User: The target is a phage tail protein: MRHLAIGDKVFAVSSDTPLTSFERRSSGSWNEVGLIGSARSEKVGRPLDFINISCKWLRDSAFDNVDDLRKMIDVPQQVSDGQGRNLGRWTIKSISEKRSAFINNGKAMVTNLDLGLQEYRGES
The starting antibody Fv, numbered sequentially along its heavy (HC) and light (LC) chains, is: VH: QITLKESGPTLVKPTQTLTLTCTVSGFSVSSRGMNWIRQPPGKALEWLGVIYASAFPNYNAAFMSRLTITKDNSKNQVVLTMNNMDPVDTATYYCARGLGPYVVNSLAYWGQGTLVTVSS VL: DIQMTQSPSSLSASVGDRVTITCKASQDINYFLAWYQQKPGKAPKLLIYDAEVRATGVPDRFSGSGYGTDFTFTISSLQPEDIATYFCQQANRQPLTFGQGTKLEIK

Predicted structure:
């Protein structure tokens, strides 16, 4: 079963790209405005949502998948959840790759990956 | 520059298996998702499924019991296989690709289509 | 599955007329809606995506609008080459689903 798709890139167990976690943060349009002796709410434009994705990949093929994701940095992508629902457009803002469990030839057998995505609301 | 072309039999008998091939040029099927859509004569388009760049498929539940989509990256081809064909499956079959990674579900590139007739 | 219902099913208009076609989704699809033109014996051609954005090379007379469940496609000044069937399609979730089409003819 599919976990997530970023553009044409699928995250799934059968593709050796499973997710460990998925978090989406949304904020409302109301801010608190402080005044002398009081506070009130002010409606502002709705802040952009963020998605944080964590993965732990256990194969030497992880390098190619991370390189594919690096090519996507700051390029808007459609994101779909495991149920095929369109979550809108997002940009990868950060990739944190930690390689470990090195063997004799310098290959890492474990890759921990964190992706930070920001909602994209641009024009075409 | 970008071209998609469906090929395969145009006549299939009931209960037989249909196999169609979409041959692609101008981009690699290893980098883009590829969709199959059909259109029965005089009726609305029906989305059959997609195969993603990673070769992970997603099928319309209405067809998934008899539908398989595969690909061959070395030939730049995507293959539709549909078992147990019935006269109601008579339709023009298209392969198609989304506009780009930020618009994957709006289909900007289509093959010319191939009419498949299912009859005795 | 999200059902897409178009209105009208067919339409006759004169060259230079303003043509309007509507499309209704059975549930909220935000702005994830596409419009296609299909001429007899040809594959669909994408005209509009994201409800209102023209695809590259599509003339300015084609436009779209809407959000949620109700969408409108407009040809501002009908041309002879616009004879075709027009379809909406929701891009909000798989399976992708299409309207039944509106056949446009010139009087």
């Amino acid at each position: 079963m599919r976990h997530l798709a970023i553009g044409d890139k699928v995250f799934a167990v059968s593709s050796d790209t499973p997710l460990t976690s998925f978090e989406r943060r949304s904020s409302g349009s109301w801010n608190e405005v402080g005044l002398i002796g009081s506070a009130r709410s002010e409606k502002v434009g709705r802040p952009l949502d963020f998605i944080n994705i964590s993965c732990k990949w256990l194969r030497d093929s992880a390098f190619d998948n991370v390189d594919d994701l690096r090519k996507m940095i700051d390029v808007p992508q459609q994101v779909s959840d495991g149920q095929g629902r369109n979550l809108g457009r997002w940009t990868i803002k950060s990739i944190s790759e930690k390689r470990s469990a090195f063997i004799n030839n310098g290959k890492a057998m474990v890759t921990n990956l964190d992706l930070g995505l920001q909602e994209y609301r641009g024009e075409s | 520059q970008i071209t998609l072309k469906e090929s395969g039999p145009t006549l299939v008998k009931p209960t037989q298996t249909l196999t169609l091939t979409c041959t692609v040029s101008g981009f690699s099927v290893s980098s883009r998702g590829m969709n199959w859509i059909r259109q029965p004569p005089g009726k609305a388009l029906e989305w059959l499924g997609v195969i993603y760049a990673s070769a992970f498929p997603n099928y319309n539940a209405a067809f998934m019991s008899r539908l398989t989509i595969t690909k061959d990256n070395s030939k730049n081809q995507v293959v539709l296989t549909m078992n147990n064909m019935d006269p109601v499956d008579t339709a023009t079959y298209y392969c198609a690709r989304g506009l780009g990674p930020y618009v994957v579900n709006s289909l900007a590139y289509w093959g010319q289509g191939t009419l498949v007739t299912v009859s005795s | 599955d999200i059902q897409m219902t178009q209105s009208p099913s067919s339409l006759s208009a004169s060259v230079g007329d303003r043509v309007t076609i509507t499309c209704k989704a059975s549930q909220d699809i935000n702005y994830f809606l596409a419009w296609y033109q299909q001429k007899p014996g040809k594959a669909p051609k994408l005209l509009i995506y994201d409800a209102e954005v023209r695809a590259t090379g599509v003339p300015d007379r084609f436009s779209g609008s809407g959000y949620g469940t109700d969408f409108t496609f407009t040809i501002s000044s009908l041309q002879p080459e616009d004879i075709a069937t027009y379809f909406c399609q929701q891009a909000n979730r798989q399976p992708l689903t299409f309207g039944q089409g509106t056949k446009l003819e010139i009087k």

Reply: Every structure and outcome here is a computed prediction, with no lab measurement behind it.

User: HC Val103, in CDR-H3, grazes target Gln78 and Arg89. Would HC Val103→Trp make a stronger or a weaker candidate for binding?

Reply: Far weaker, by prediction, so the starting design remains the baseline. The mutant has no reliable modelled placement. Tryptophan may be too bulky for this part of the loop.

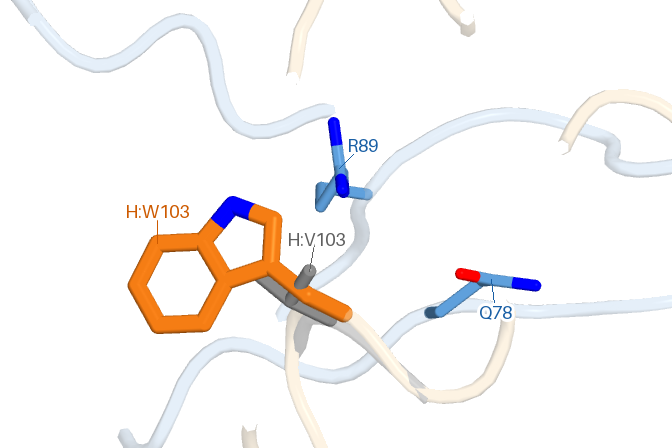
HC Val103→Trp near target Gln78 and Arg89, with the old side chain gray, the new one orange and target residues blue. In every panel, a dashed line is a polar contact in that particular model; the discussion ignores those that don't recur across predictions.

User: HC Arg32 in CDR-H1 forms a salt bridge with target Asp8, and HC Phe56 in CDR-H2 rests on target Val10 and Ala12. What's the binding verdict on HC Arg32→Lys/Phe56→Val?

Reply: Indifferent: no real change is predicted, and the baseline stays. Lysine only brushes Asp8, while valine holds on to Val10. Keeping a positive charge and a hydrophobic contact may be enough here.

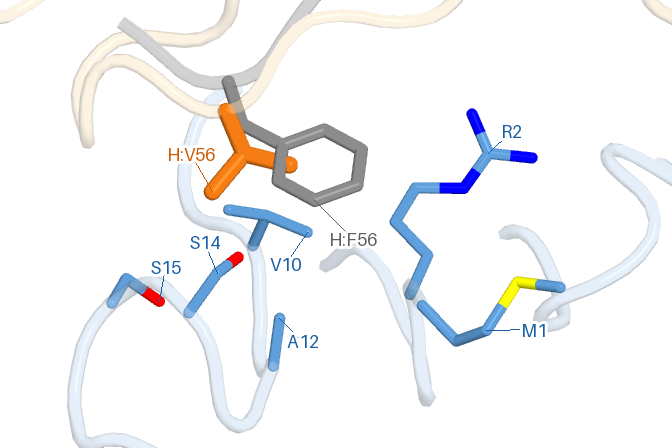
HC Phe56→Val with target residues including Val10 and Ala12.

User: LC Asp50 in CDR-L2 pairs with target Arg89, and LC Gln94 in CDR-L3 shares a backbone hydrogen bond with target Gly84. Is LC Asp50→Tyr/Gln94→His enhancing, neutral or detrimental for affinity?

Reply: Strongly detrimental in the prediction, so both mutations are dropped. No dependable complex emerges. Losing the salt bridge is a plausible cause, but the two effects cannot be separated.

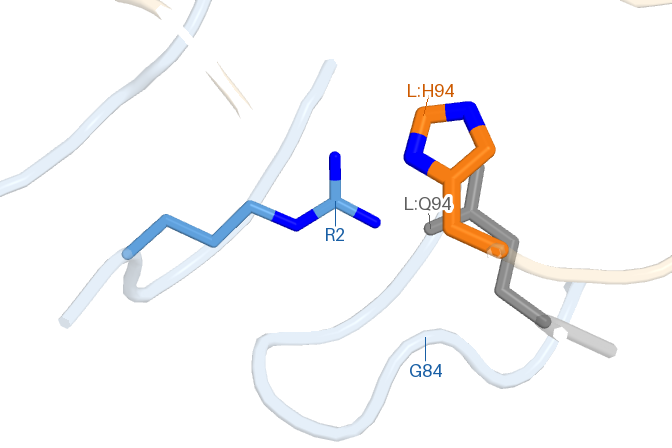
LC Gln94→His with target Arg2 and Gly84.

User: HC Tyr52, in CDR-H2, lies against target Val10. Would HC Tyr52→Glu bind more strongly or more weakly?

Reply: Much more weakly, the prediction says, and tyrosine stays. The mutant's position on the target is uncertain. A charged carboxylate is probably a poor substitute for a ring against hydrophobic valine, especially near the target's acidic Asp8.

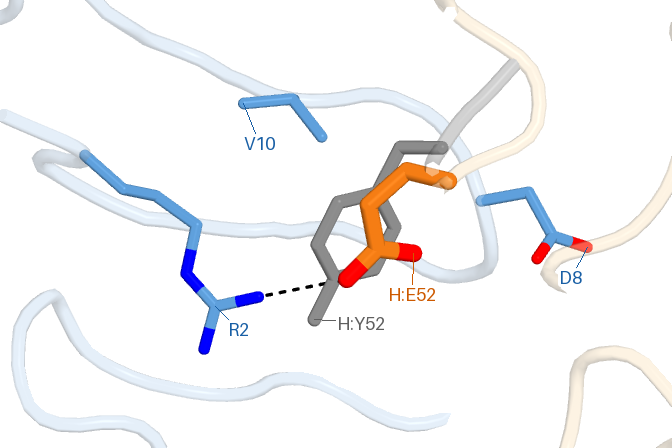
HC Tyr52→Glu with target Arg2, Asp8 and Val10.

User: HC Tyr102, in CDR-H3, contacts target Pro76, Gln77 and Arg89, and its backbone hydrogen-bonds to that arginine. What's the verdict on HC Tyr102→Asp?

Reply: Very favorable: predicted binding is far stronger, and this mutant becomes the baseline. Aspartate touches the same three residues, forms a salt bridge with Arg89 and hydrogen-bonds to target Ser124. A compact acid seems to suit this basic neighborhood better than a large ring.

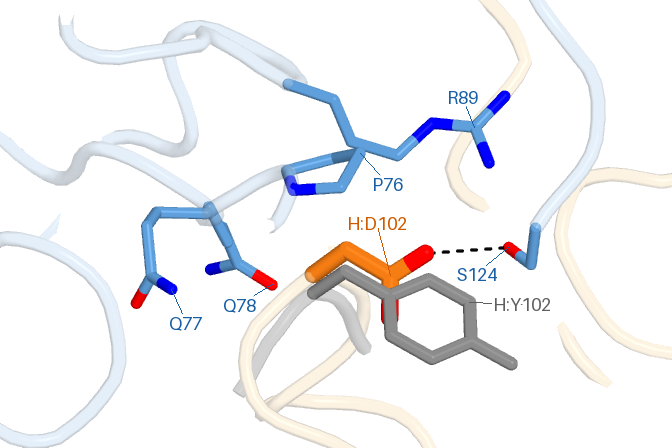
HC Tyr102→Asp with target Pro76, Gln77, Gln78, Arg89 and Ser124.

User: HC Asn105, also in CDR-H3, skims target Gln78 and Asn86. How would you classify HC Asn105→Asp?

Reply: Neutral for predicted affinity, and it is not kept. Aspartate hydrogen-bonds to Gln78, but HC Asp102 loses contact with target Gln77, and HC Phe56 trades target His3 for Arg2. These shifts may cancel.

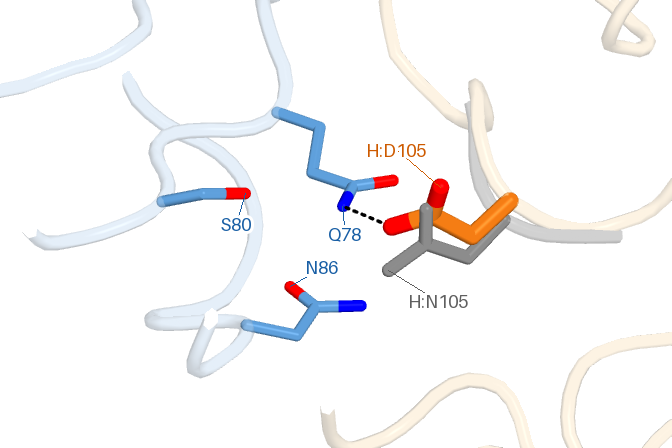
HC Asn105→Asp with target Gln78, Ser80 and Asn86.

User: HC Leu99, in CDR-H3, has no lasting contact with the target. Would HC Leu99→Gly be a stronger or a weaker candidate?

Reply: Neither; it is modelled as equivalent, and leucine stays. Glycine makes no lasting contact either, though the HC Asn105 backbone gains a hydrogen bond to target Gln78. The leucine side chain apparently contributes little to the interface.

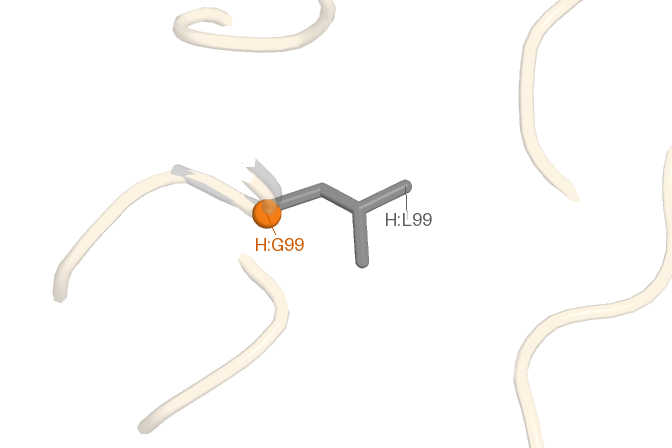
HC Leu99→Gly, with no target residue near enough to draw.

User: HC Gly33, in CDR-H1, hydrogen-bonds to target Asp8 through its backbone. What's the binding verdict on HC Gly33→Gln?

Reply: Favorable: stronger binding is predicted, and it joins HC Asp102 in the baseline. Glutamine keeps that bond and adds hydrogen bonds to Asp8 and the backbone of target Gly7. Its amide probably helps by reaching polar partners that glycine cannot. HC Tyr52, Phe56 and Asn58 also engage target Arg2, while Phe56 leaves target His3.

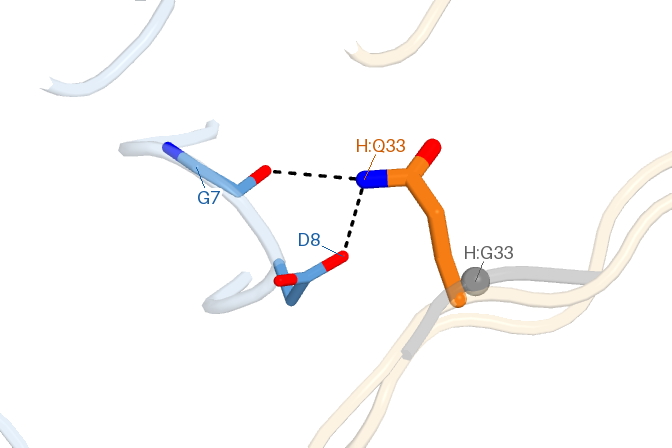
HC Gly33→Gln with target Gly7 and Asp8.

User: HC Tyr52 now hydrogen-bonds to target Arg2 and covers Val10, while nearby HC Ser54 grazes target Val10 and Ser15. Is HC Tyr52→Leu/Ser54→Met enhancing, neutral or detrimental?

Reply: Highly detrimental to computed affinity, so the baseline holds. Both new residues lean on Val10, but leucine cannot make tyrosine's hydrogen bond. HC Gln33 loses its side-chain bonds to target Gly7 and Asp8, and HC Phe56 shifts from target Met1 to His3. Hydrophobic contact seems not to make up for the polar network, though neither mutation can be blamed alone.

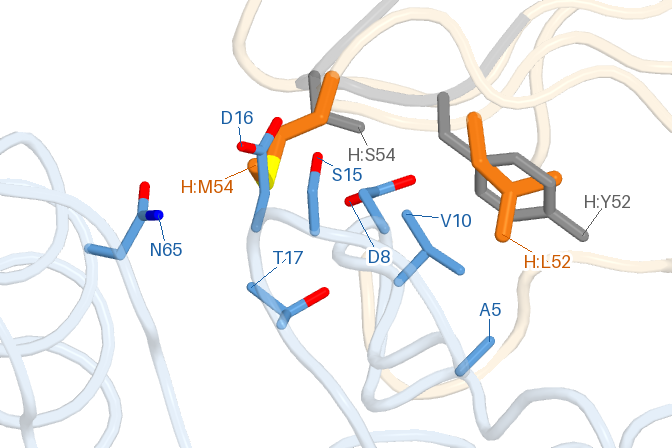
HC Tyr52→Leu/Ser54→Met with target residues including Asp8, Val10 and Ser15.

User: Beside that lightly engaged HC Ser54, HC Phe56 spans target Met1, Arg2, Val10 and Ala12. Would HC Ser54→Phe/Phe56→Leu be stronger or weaker?

Reply: It is expected to bind far more weakly, and is set aside. The new phenylalanine reaches target Lys9, Val10 and Asn65, but leucine retains only Val10. Hydrogen bonds from HC Gln33 to target Asp8 and from LC Gln94 to target Arg2 vanish. Since valine at HC 56 is tolerated in an earlier pairing, bulk at HC 54 is a suspect, although no mutant isolates it.

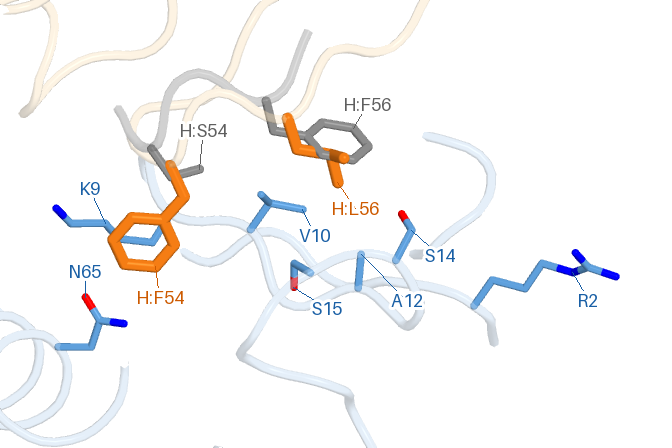
HC Ser54→Phe/Phe56→Leu with target residues including Arg2, Lys9, Val10 and Asn65.

User: HC Asn58 in CDR-H2 sits against target Arg2, and LC Phe32 in CDR-L1 against target Asn86 and Gly88. What's the verdict on HC Asn58→Ala/LC Phe32→Trp?

Reply: Favorable: predicted binding improves, and both enter the baseline. Alanine scarcely reaches Arg2, while tryptophan keeps the old ring's contacts and extends to target Arg89. That arginine now forms its salt bridge with LC Asp50 instead of HC Asp102, which bonds to it through the backbone and no longer packs against it or target Gln77. The larger ring may help seat the arginine, but either mutation could contribute.

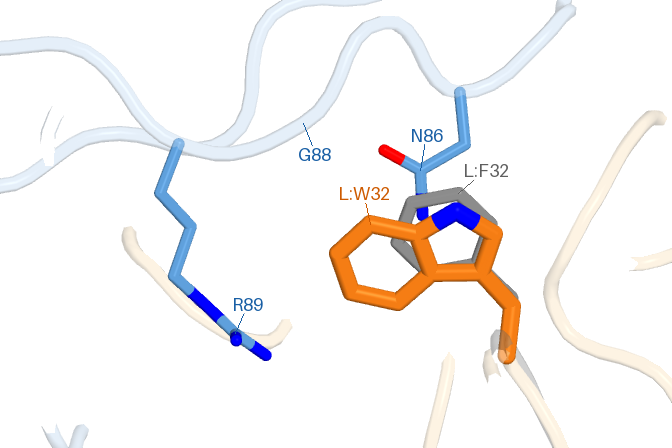
LC Phe32→Trp with target Asn86, Gly88 and Arg89.

User: HC Ser31, in CDR-H1, makes marginal contact with target Asp8. How would you classify HC Ser31→Asp?

Reply: Neutral, as modelled, so serine stays. Aspartate is just as peripheral, probably too far from Asp8 for the like charges to matter.

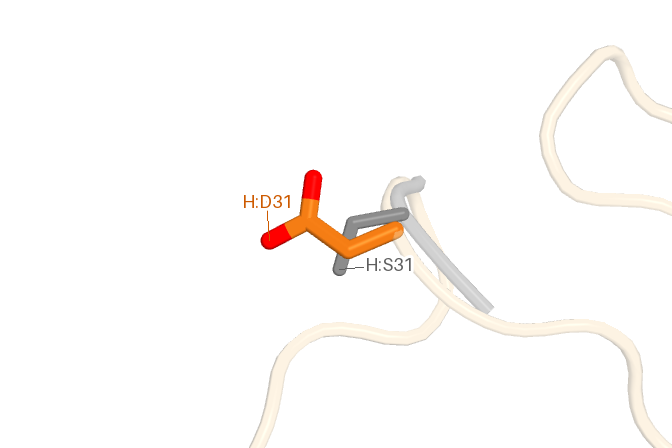
A close-up of HC Ser31→Asp.

User: HC Ala58 only brushes target Arg2. Would HC Ala58→Phe strengthen or weaken binding?

Reply: Neither; the prediction is about the same, and alanine stays. The ring settles against Arg2, as does HC Tyr52, yet extra packing there appears to add little.

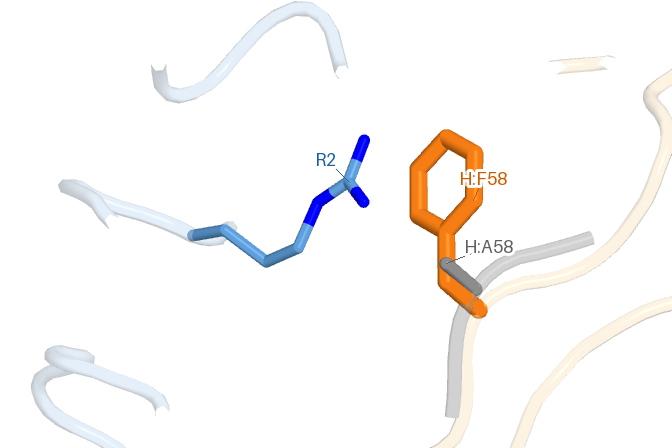
HC Ala58→Phe with target Arg2.

User: HC Asn105 still skims target Gln78. What's the binding verdict on HC Asn105→Trp?

Reply: Indifferent: computed binding hardly moves, and the baseline stands. Tryptophan spreads over target Gln78, Ser80, Gly84, Arg85 and Asn86. However, HC Gln33 loses a hydrogen bond to target Asp8 and LC Gln94 its packing against Gly84, possibly offsetting the gain.

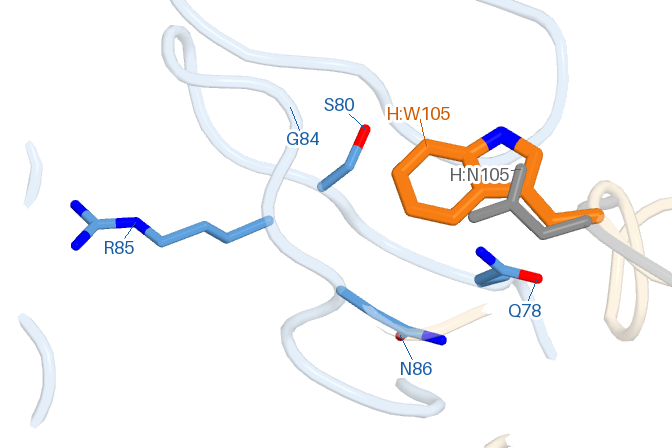
HC Asn105→Trp with target Gln78, Ser80, Gly84, Arg85 and Asn86.

User: LC Val53, in CDR-L2, has no consistent target partner. Is LC Val53→Arg enhancing, neutral or detrimental?

Reply: Neutral by prediction, and it is not carried forward. Arginine meets target Glu123 without forming a salt bridge, a contact perhaps too peripheral to count.

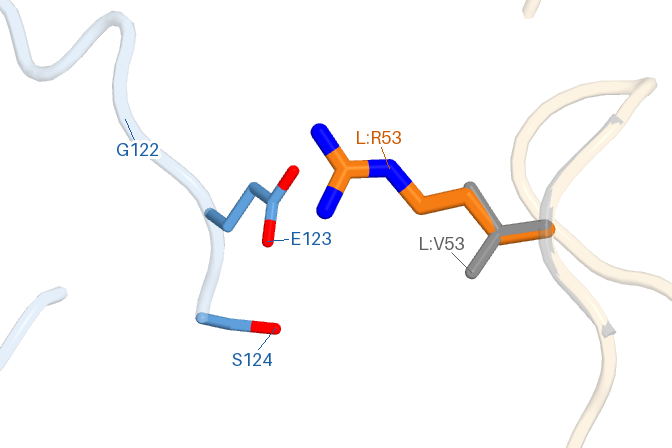
LC Val53→Arg with target Gly122, Glu123 and Ser124.

User: Which design comes out best overall?

Reply: The one with HC Gly33→Gln/Asn58→Ala/Tyr102→Asp and LC Phe32→Trp. It is predicted to bind far better than the start, with a confidently modelled interface.

Its sequence is: VH: QITLKESGPTLVKPTQTLTLTCTVSGFSVSSRQMNWIRQPPGKALEWLGVIYASAFPAYNAAFMSRLTITKDNSKNQVVLTMNNMDPVDTATYYCARGLGPDVVNSLAYWGQGTLVTVSS VL: DIQMTQSPSSLSASVGDRVTITCKASQDINYWLAWYQQKPGKAPKLLIYDAEVRATGVPDRFSGSGYGTDFTFTISSLQPEDIATYFCQQANRQPLTFGQGTKLEIK

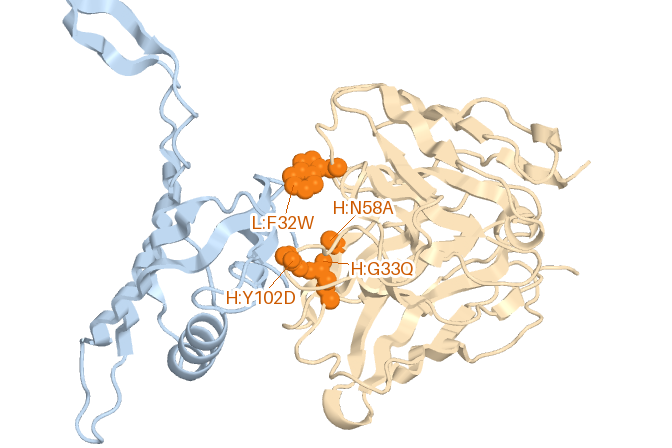
The final complex, with the target pale blue, the binder pale orange and side chains that differ from the start as orange spheres.

User: What does this target want from a binder?

Reply: The predictions favor a grip on two patches. Near the target's N-terminus, they favor polar partners for Gly7 and Asp8, notably glutamine at HC 33, with HC Arg32 supplying a salt bridge. Aromatic HC Tyr52 and Phe56 cover target Val10 and engage Arg2, alongside a small serine at HC 54.

Across target Pro76 to Arg89, they favor a compact acid at HC 102, the largest single gain. The best design surrounds Arg89 with that residue, LC Asp50 and LC Trp32, whose benefit is seen only together with HC Ala58. Backbone hydrogen bonds tie HC Pro101 and Val104 to target Gln78, and CDR-L3 to target Gly84 and Asn86.

The predictions argue against tryptophan at HC 103, glutamate at HC 52, the paired replacement of LC Asp50 and Gln94, and bulk at HC 54 combined with loss of a neighboring ring. The substitutions at HC 31, 99 and 105 and LC 53 make little difference, so added contact is no reason in itself to keep a mutation.